Tuning a minibinder against an Amphritea exonuclease domain

The target is an exonuclease domain-containing protein from Amphritea, possibly just one domain of it: MNLICLDLEASGLGPHSYPIEVAWKSTAGQSDSFLINPDSVPGWDFWDEYAEELHNLCVSELREKGVTADVACQRLNEQLQGLDVLSDAWEFDSFWLSRLFEATGETMAFRLIGLPALLSPDELLTYKLICKGQWRQHRAMNDVDHIIEAVLRVHSDRDA

Its site combines helices bearing aromatic and acidic side chains with neighbouring loops and a short stretch of strand. A 94-residue minibinder meets it mainly with its strands, and starts as: EVDDDEDVTIIAAYFRLDDDDDDRDRGYLLLFVLDEDGNLLYASWRDRDGDTHRVDLDRDDDDDYVEVYVSDLGFDDDDDDYYESDRVTIEVRR

Backbone model:
Amino acid sequence: MNLICLDLEASGLGPHSYPIEVAWKSTAGQSDSFLINPDSVPGWDFWDEYAEELHNLCVSELREKGVTADVACQRLNEQLQGLDVLSDAWEFDSFWLSRLFEATGETMAFRLIGLPALLSPDELLTYKLICKGQWRQHRAMNDVDHIIEAVLRVHSDRDA
Amino acid sequence: EVDDDEDVTIIAAYFRLDDDDDDRDRGYLLLFVLDEDGNLLYASWRDRDGDTHRVDLDRDDDDDYVEVYVSDLGFDDDDDDYYESDRVTIEVRR
């Protein structure tokens, strides 16, 4: 099964939040991850202290290591152009990707799809049970690895 | 629900419980997913552990509702009348 999965970390859980980390990985072995420097976008200053406890990223690290929002959009579009990309939290990842591409004025060149595009309702229930057995590190690449593992386990059960 | 030709609108809201003495803003991101006609398809919020939960919008009573704050999704076109208020009341099941 060829699958490309994406996950994001955000500055917090609020309507003015923005993405700070992006990761994606394909079952073919390609992957990328990077941080985003919020200083590259005027008005990206919402910061949720409780979210920092979860992802362990601080603003100074984003300023030192993050790419600009323009570079982030360009990287994602070059890497994912024309592809369907899976998110297991479609509305949240769609919201934060929209914040990113609107900030730069670029058009997203790939399509985000949710789990219902790949899994039946019964398989979604199984997926949720598998996810409860996983622990998440709340860093984008590690969470992507867990999403891929769960989808592949559910999909392999079709062949039994 | 979200198929390859789905035209949906996502509206962000800020959900908080306001009996905390802490001066820090302790909110939760709540997203409403609407169809092209403005009908609510579903709503989701994300807890502090990063887990996504669907909001149960089929409430019988008024006992578990909270005020939420809504902001636009940052639309830059002439289609900006989804919400004029930064506040909406929603029932939340515990």
């Amino acid at each position: 099964m060829n699958l490309i999965c994406l996950d994001l970390e955000a500055s917090g859980l609020g309507p003015h939040s923005y993405p700070i980390e992006v990761a994606w990985k394909s079952t073919a072995g390609q992957s990328d991850s990077f941080l985003i420097n919020p200083d590259s976008v005027p008005g990206w200053d919402f910061w949720d202290e409780y979210a920092e406890e979860l992802h362990n990223l601080c603003v100074s690290e984003l300023r030192e290591k993050g790419v600009t929002a323009d570079v982030a959009c360009q990287r994602l579009n070059e890497q994912l152009q024309g592809l369907d990309v899976l998110s297991d939290a479609w509305e949240f990842d769609s919201f934060w990707l929209s914040r990113l591409f609107e900030a730069t004025g670029e058009t997203m060149a790939f399509r985000l799809i949710g789990l219902p595009a790949l899994l039946s309702p019964d398989e979604l229930l199984t997926y949720k049970l598998i996810c409860k057995g996983q622990w998440r590190q709340h860093r984008a690449m590690n969470d992507v690895d867990h999403i891929i593992e769960a989808v592949l386990r559910v999909h392999s059960d079709r062949d039994a | 629900e979200v198929d390859d030709d789905e035209d949906v609108t996502i509206i962000a809201a800020y959900f908080r419980l306001d009996d905390d003495d802490d001066d820090r803003d302790r909110g939760y991101l709540l997203l409403f997913v609407l169809d092209e006609d403005g009908n609510l398809l579903y709503a989701s919020w994300r807890d502090r552990d990063g887990d996504t939960h669907r909001v149960d919008l089929d409430r019988d009573d008024d006992d578990d509702y909270v005020e939420v704050y809504v902001s636009d999704l940052g639309f830059d076109d002439d289609d900006d009348d989804y919400y004029e208020s930064d506040r909406v009341t929603i029932e939340v099941r515990r």

At the outset, binder L29 lies among target L13, G14, P15, F92, F95 and W96, while binder Y42 and S44 hydrogen-bond to target E91. Every structure and outcome here is a model's prediction, untested by experiment.

Problem: Would a design combining binder mutations V2->Y, S44->A, R46->I and D47->E hurt the grip on the target?

Solution: Yes, predicted binding is far weaker, and the binder can no longer be placed reliably. On its third strand, S44 had bonded to target E91 and R46 had rested against target L13 and F92. Losing the hydrogen bond may matter, but no single mutation can be blamed.

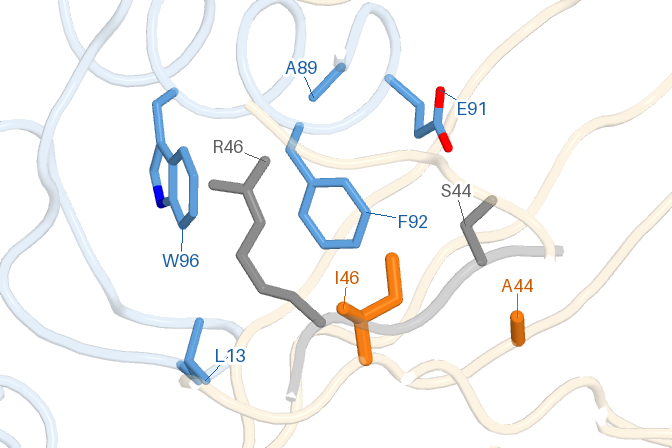
R46->I and S44->A, laid onto the earlier pose near target L13, E91 and F92, with old side chains gray, new ones orange and target residues blue. The close-ups each come from a single predicted structure, whose polar contacts are dashed; the discussion ignores those that don't recur across predictions.

Problem: Is binding impaired by L29->V, on the binder's second strand?

Solution: Yes, severely in the prediction, which yields no trustworthy pose. Leucine had filled a hydrophobic patch while its backbone hydrogen-bonded to that of target L13. Valine is shorter and branches nearer the backbone, so it probably cannot fill the same space.

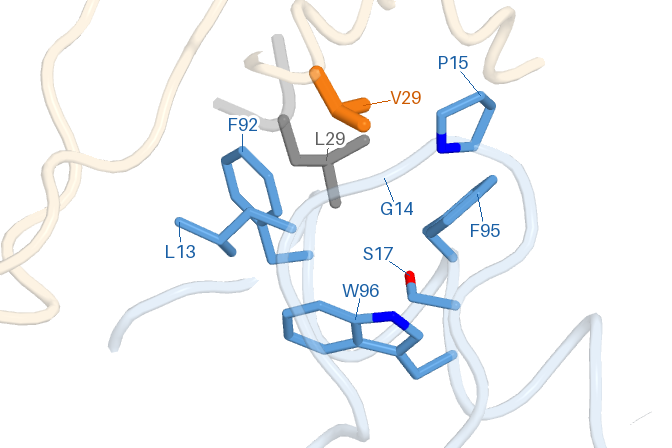
L29->V beside target L13, P15, F92, F95 and W96.

Problem: If A12->P and R46->I were adopted, would they be worth keeping?

Solution: Yes, predicted binding improves, and this design becomes the running best. Proline, on the first strand, keeps alanine's contacts with target P15 and F95, and isoleucine keeps arginine's with target L13 and F92. These nonpolar partners may prefer the new side chains, though the credit cannot be divided.

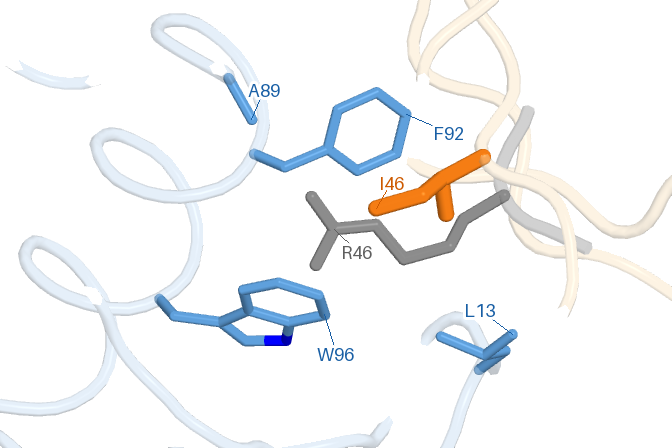
R46->I beside target L13, A89, F92 and W96.

Problem: Are E1->Q, D5->S, D25->R and G27->N together affinity-enhancing, affinity-reducing or affinity-neutral?

Solution: Affinity-enhancing, as modelled, and all four join the running best. In the binder's opening loop, Q1 gains a contact with target P116, while position 5 gives up a salt bridge to target R111. On the second strand, position 25 still has no stable partner and 27 still just grazes target L13. Shedding negative charge may suit this acidic target, but no mutation is isolated.

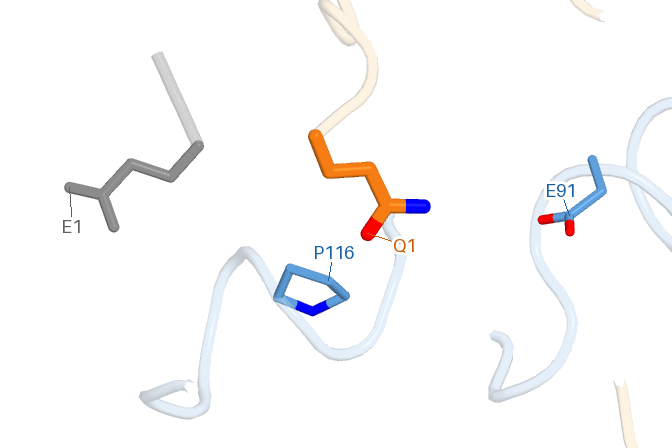
E1->Q near target E91 and P116, with the old binder laid onto the new pose.

Problem: Would S44->A with W45->F loosen the binder's hold?

Solution: Yes, the modelled hold is much weaker. Alanine loses serine's hydrogen bond to target E91 and only brushes target F92, as both versions of binder residue 45 do. The salt bridge from binder R48 to target D48 also goes, along with the contact of binder T52 with target A89. The missing hydroxyl is a plausible cause, but W45->F may contribute.

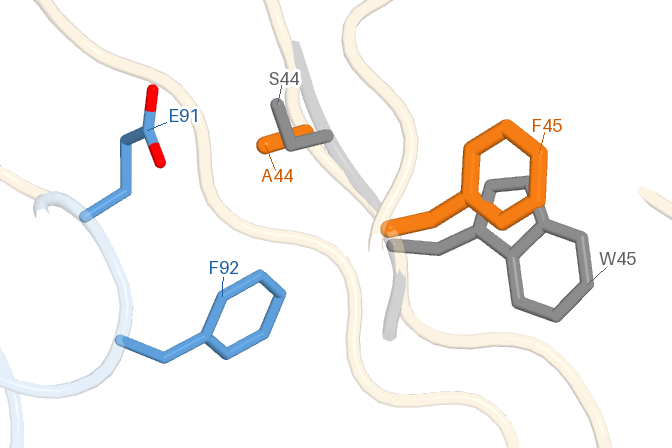
S44->A and W45->F beside target E91 and F92.

Problem: Is binding impaired by Y14->E with R24->N?

Solution: No, it is predicted to be preserved, and the running best stands. On the first strand, glutamate keeps tyrosine's contact with target P15 but loses target G14. In a loop, asparagine forfeits arginine's salt bridge to target E49 and hydrogen bond to target Y50. These interactions seem dispensable, or are offset as binder I46 regains target L13.

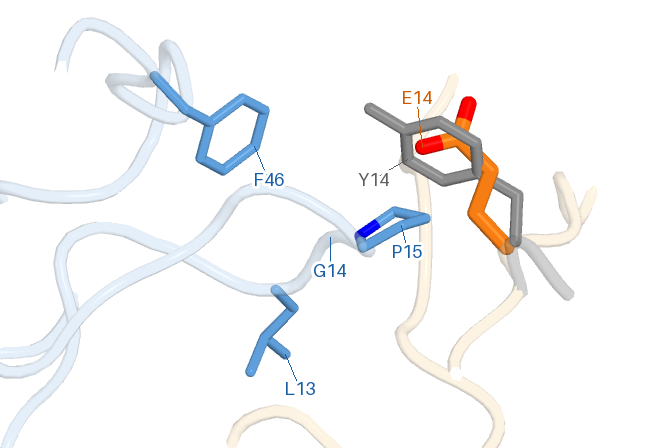
Y14->E beside target L13, G14, P15 and F46.

Problem: Would I10->V, L29->S, W45->A and I46->V be worth keeping?

Solution: No, computed binding falls sharply, leaving no dependable pose. Binder I10 had touched target E91 and F95, binder I46 had met target F92, and binder L29 had filled the hydrophobic patch. All four side chains shrink. Polar serine at 29 is a likely culprit given the valine result, though the others may share the blame.

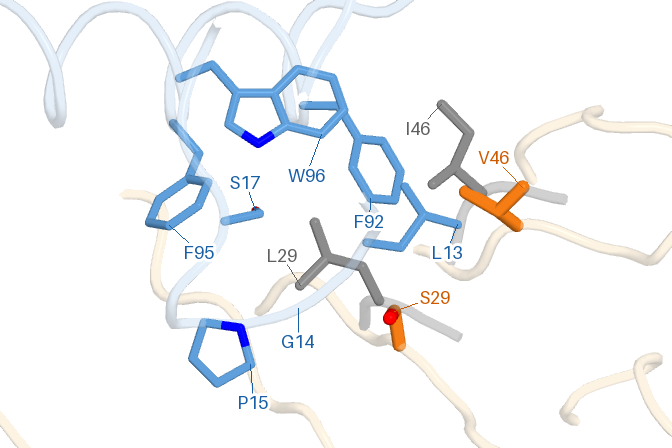
L29->S and I46->V beside target L13, P15, F92, F95 and W96.

Problem: How would you categorise D61->R: affinity-enhancing, affinity-reducing or affinity-neutral?

Solution: Affinity-enhancing in the prediction, so it enters the running best. This loop position has no lasting target contact before or after, though binder R93 now reaches target P15. A less negative binder may be repelled less, but local contacts do not explain the gain.

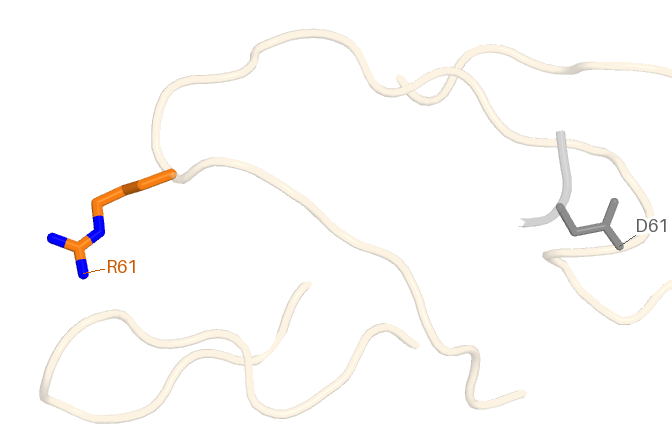
D61->R, with the old binder laid onto the new pose and no target residue close enough to draw.

Problem: Would S71->A hurt the binder's grip?

Solution: Yes, it is expected to weaken binding. Neither side chain engages the target from this loop. Binder R93 loses target P15 while binder Y14 and L29 gain contacts, so the cause is unclear and presumably indirect.

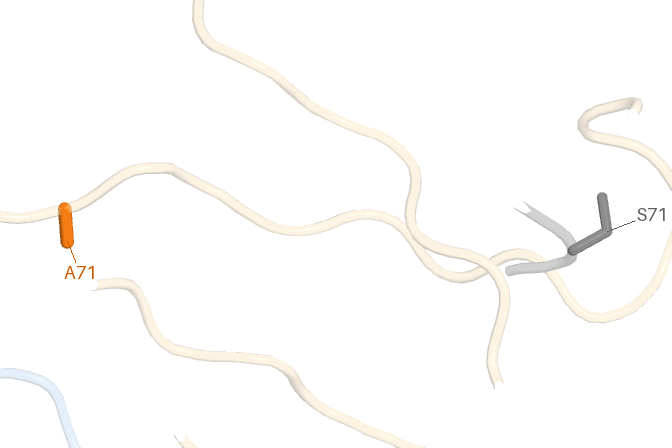
S71->A, with the old binder laid onto the new pose and no target residue nearby.

Problem: Is binding impaired by S44->A alone?

Solution: Yes, predicted binding is impaired. Alanine still lies against target F92 but cannot hydrogen-bond to target E91. Binder I10 also loses target F95, and binder R93 loses target P15. With the mutation now isolated, the likeliest reading is that serine's hydroxyl helps seat the strand against the glutamate.

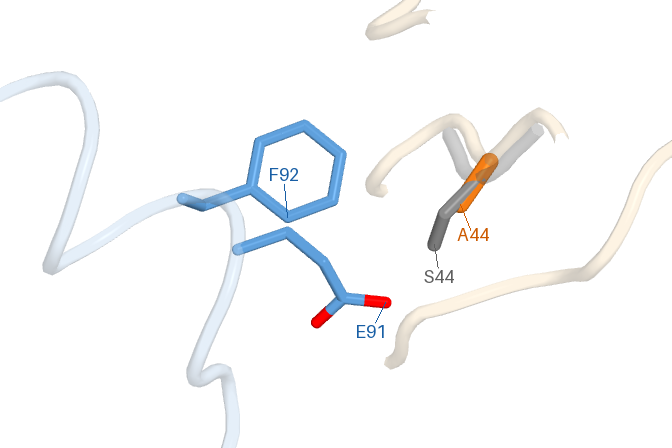
S44->A beside target E91 and F92.

Problem: If D3->Y and E6->R were adopted in the opening loop, would they earn their place?

Solution: No, modelled binding declines. Neither position had a stable partner; tyrosine now leans on target W90, while arginine finds none. Meanwhile binder R54 loses its salt bridge to target E91 and binder R93 leaves target P15, which may outweigh the new packing. Removing negative charge evidently does not always help.

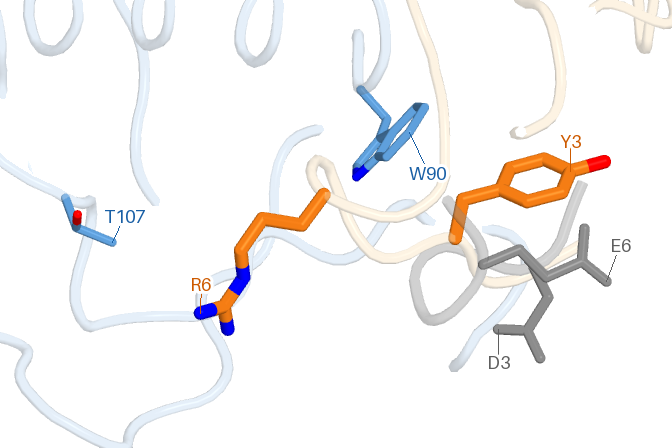
D3->Y and E6->R near target W90 and T107.

Problem: Is D3->Y with S44->A affinity-enhancing, affinity-reducing or affinity-neutral?

Solution: Affinity-reducing, as computed. Binder Y3 gains a backbone hydrogen bond to target W90, but binder A44 lacks the bond to target E91. The new loop contact apparently fails to make up for the serine.

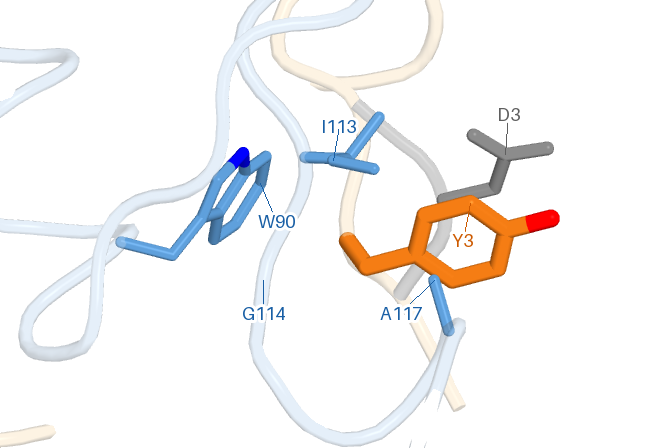
D3->Y near target W90, I113, G114 and A117, with the old binder laid onto the new pose.

Problem: Would R16->E, on the first strand, loosen the binder's hold?

Solution: Yes, predicted binding weakens. Neither residue holds a target contact, but binder R54 parts from target E91 and binder R93 from target P15. Extra negative charge near an acidic target is one possible reason.

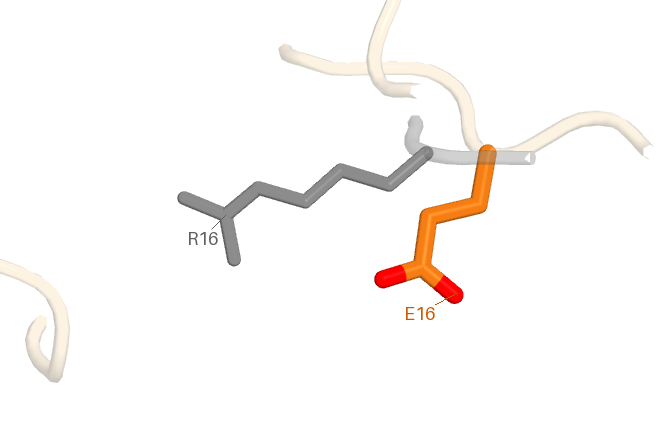
R16->E, with no target residue close enough to draw.

Problem: Is binding impaired by S44->A with D63->G?

Solution: Yes, according to the model. Binder loop position 63 has no stable target partner either way, whereas position 44 again keeps target F92 and loses target E91. That resembles S44->A alone, with no sign that glycine rescues it.

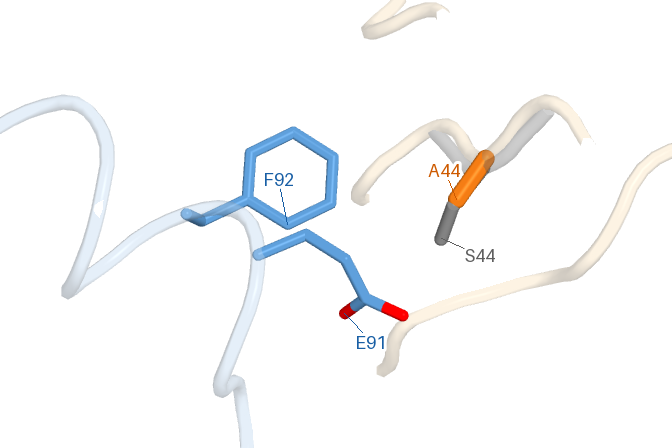
S44->A with target E91 and F92.

Problem: If L29->F were adopted, would it be worth keeping?

Solution: No, predicted binding declines. Phenylalanine retains target L13, G14, F92 and F95, and picks up target P15 while losing target W96. Binder I10 also slips off target F95. The rigid ring probably fits less well than leucine, although it preserves a pose where valine does not.

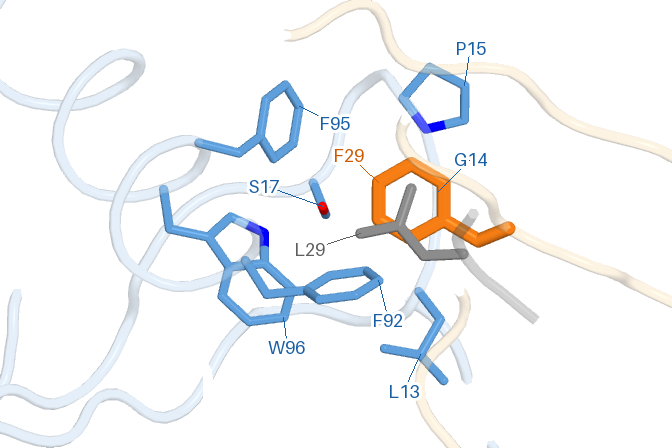
L29->F beside target L13, P15, F92, F95 and W96.

Problem: Where does V92->I, on the binder's sixth strand, belong: affinity-enhancing, affinity-reducing or affinity-neutral?

Solution: Affinity-reducing, by prediction. Neither side chain settles against the target, but the neighbouring binder R93 loses target P15. The added bulk may shift the end of the chain, though that contact vanishes in many designs and is an uncertain explanation.

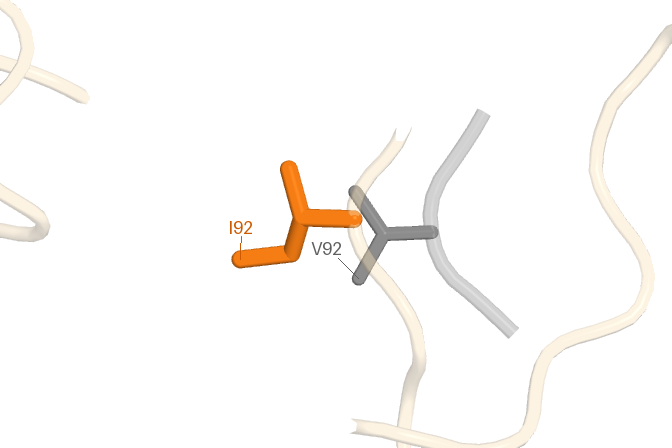
V92->I, with the old binder laid onto the new pose and no target residue nearby.

The best design overall carries E1->Q, D5->S, A12->P, D25->R, G27->N, R46->I and D61->R. It is predicted to bind far better than the start, with a confidently modelled interface: QVDDSEDVTIIPAYFRLDDDDDDRRRNYLLLFVLDEDGNLLYASWIDRDGDTHRVDLDRDRDDDYVEVYVSDLGFDDDDDDYYESDRVTIEVRR

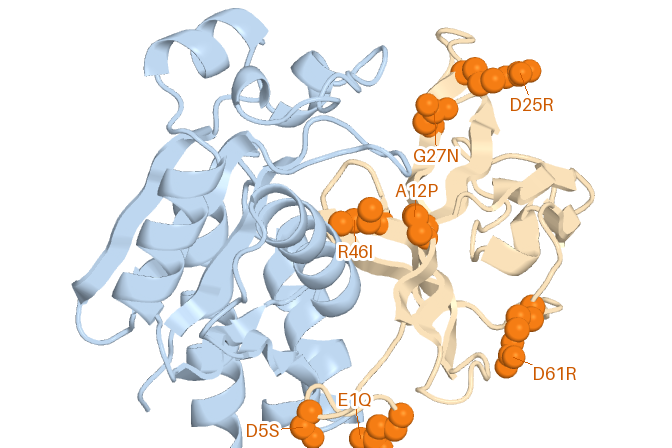
The final complex, with the target pale blue, the binder pale orange and side chains that differ from the start as orange spheres.

What, then, does this target want? The predictions favor a nonpolar binder face over target L13, P15, F92, F95 and W96. Binder L29 sits at its centre, supported by I10, P12, L31 and I46. Leucine is preferred at 29, where valine costs a great deal and phenylalanine also falls short.

Beside that patch, they favor binder S44 donating a hydrogen bond to target E91, which also pairs with binder R54. At the rim, binder R24 and R26 meet target Y50 and E53, although binder Y14 and R24 can be replaced together with little effect. A less negative binder is often favored, but not always. The changes to avoid are reshaping residue 29, removing the hydroxyl at 44, and treating binder positions without target contacts, such as 16, 71 and 92, as free to vary.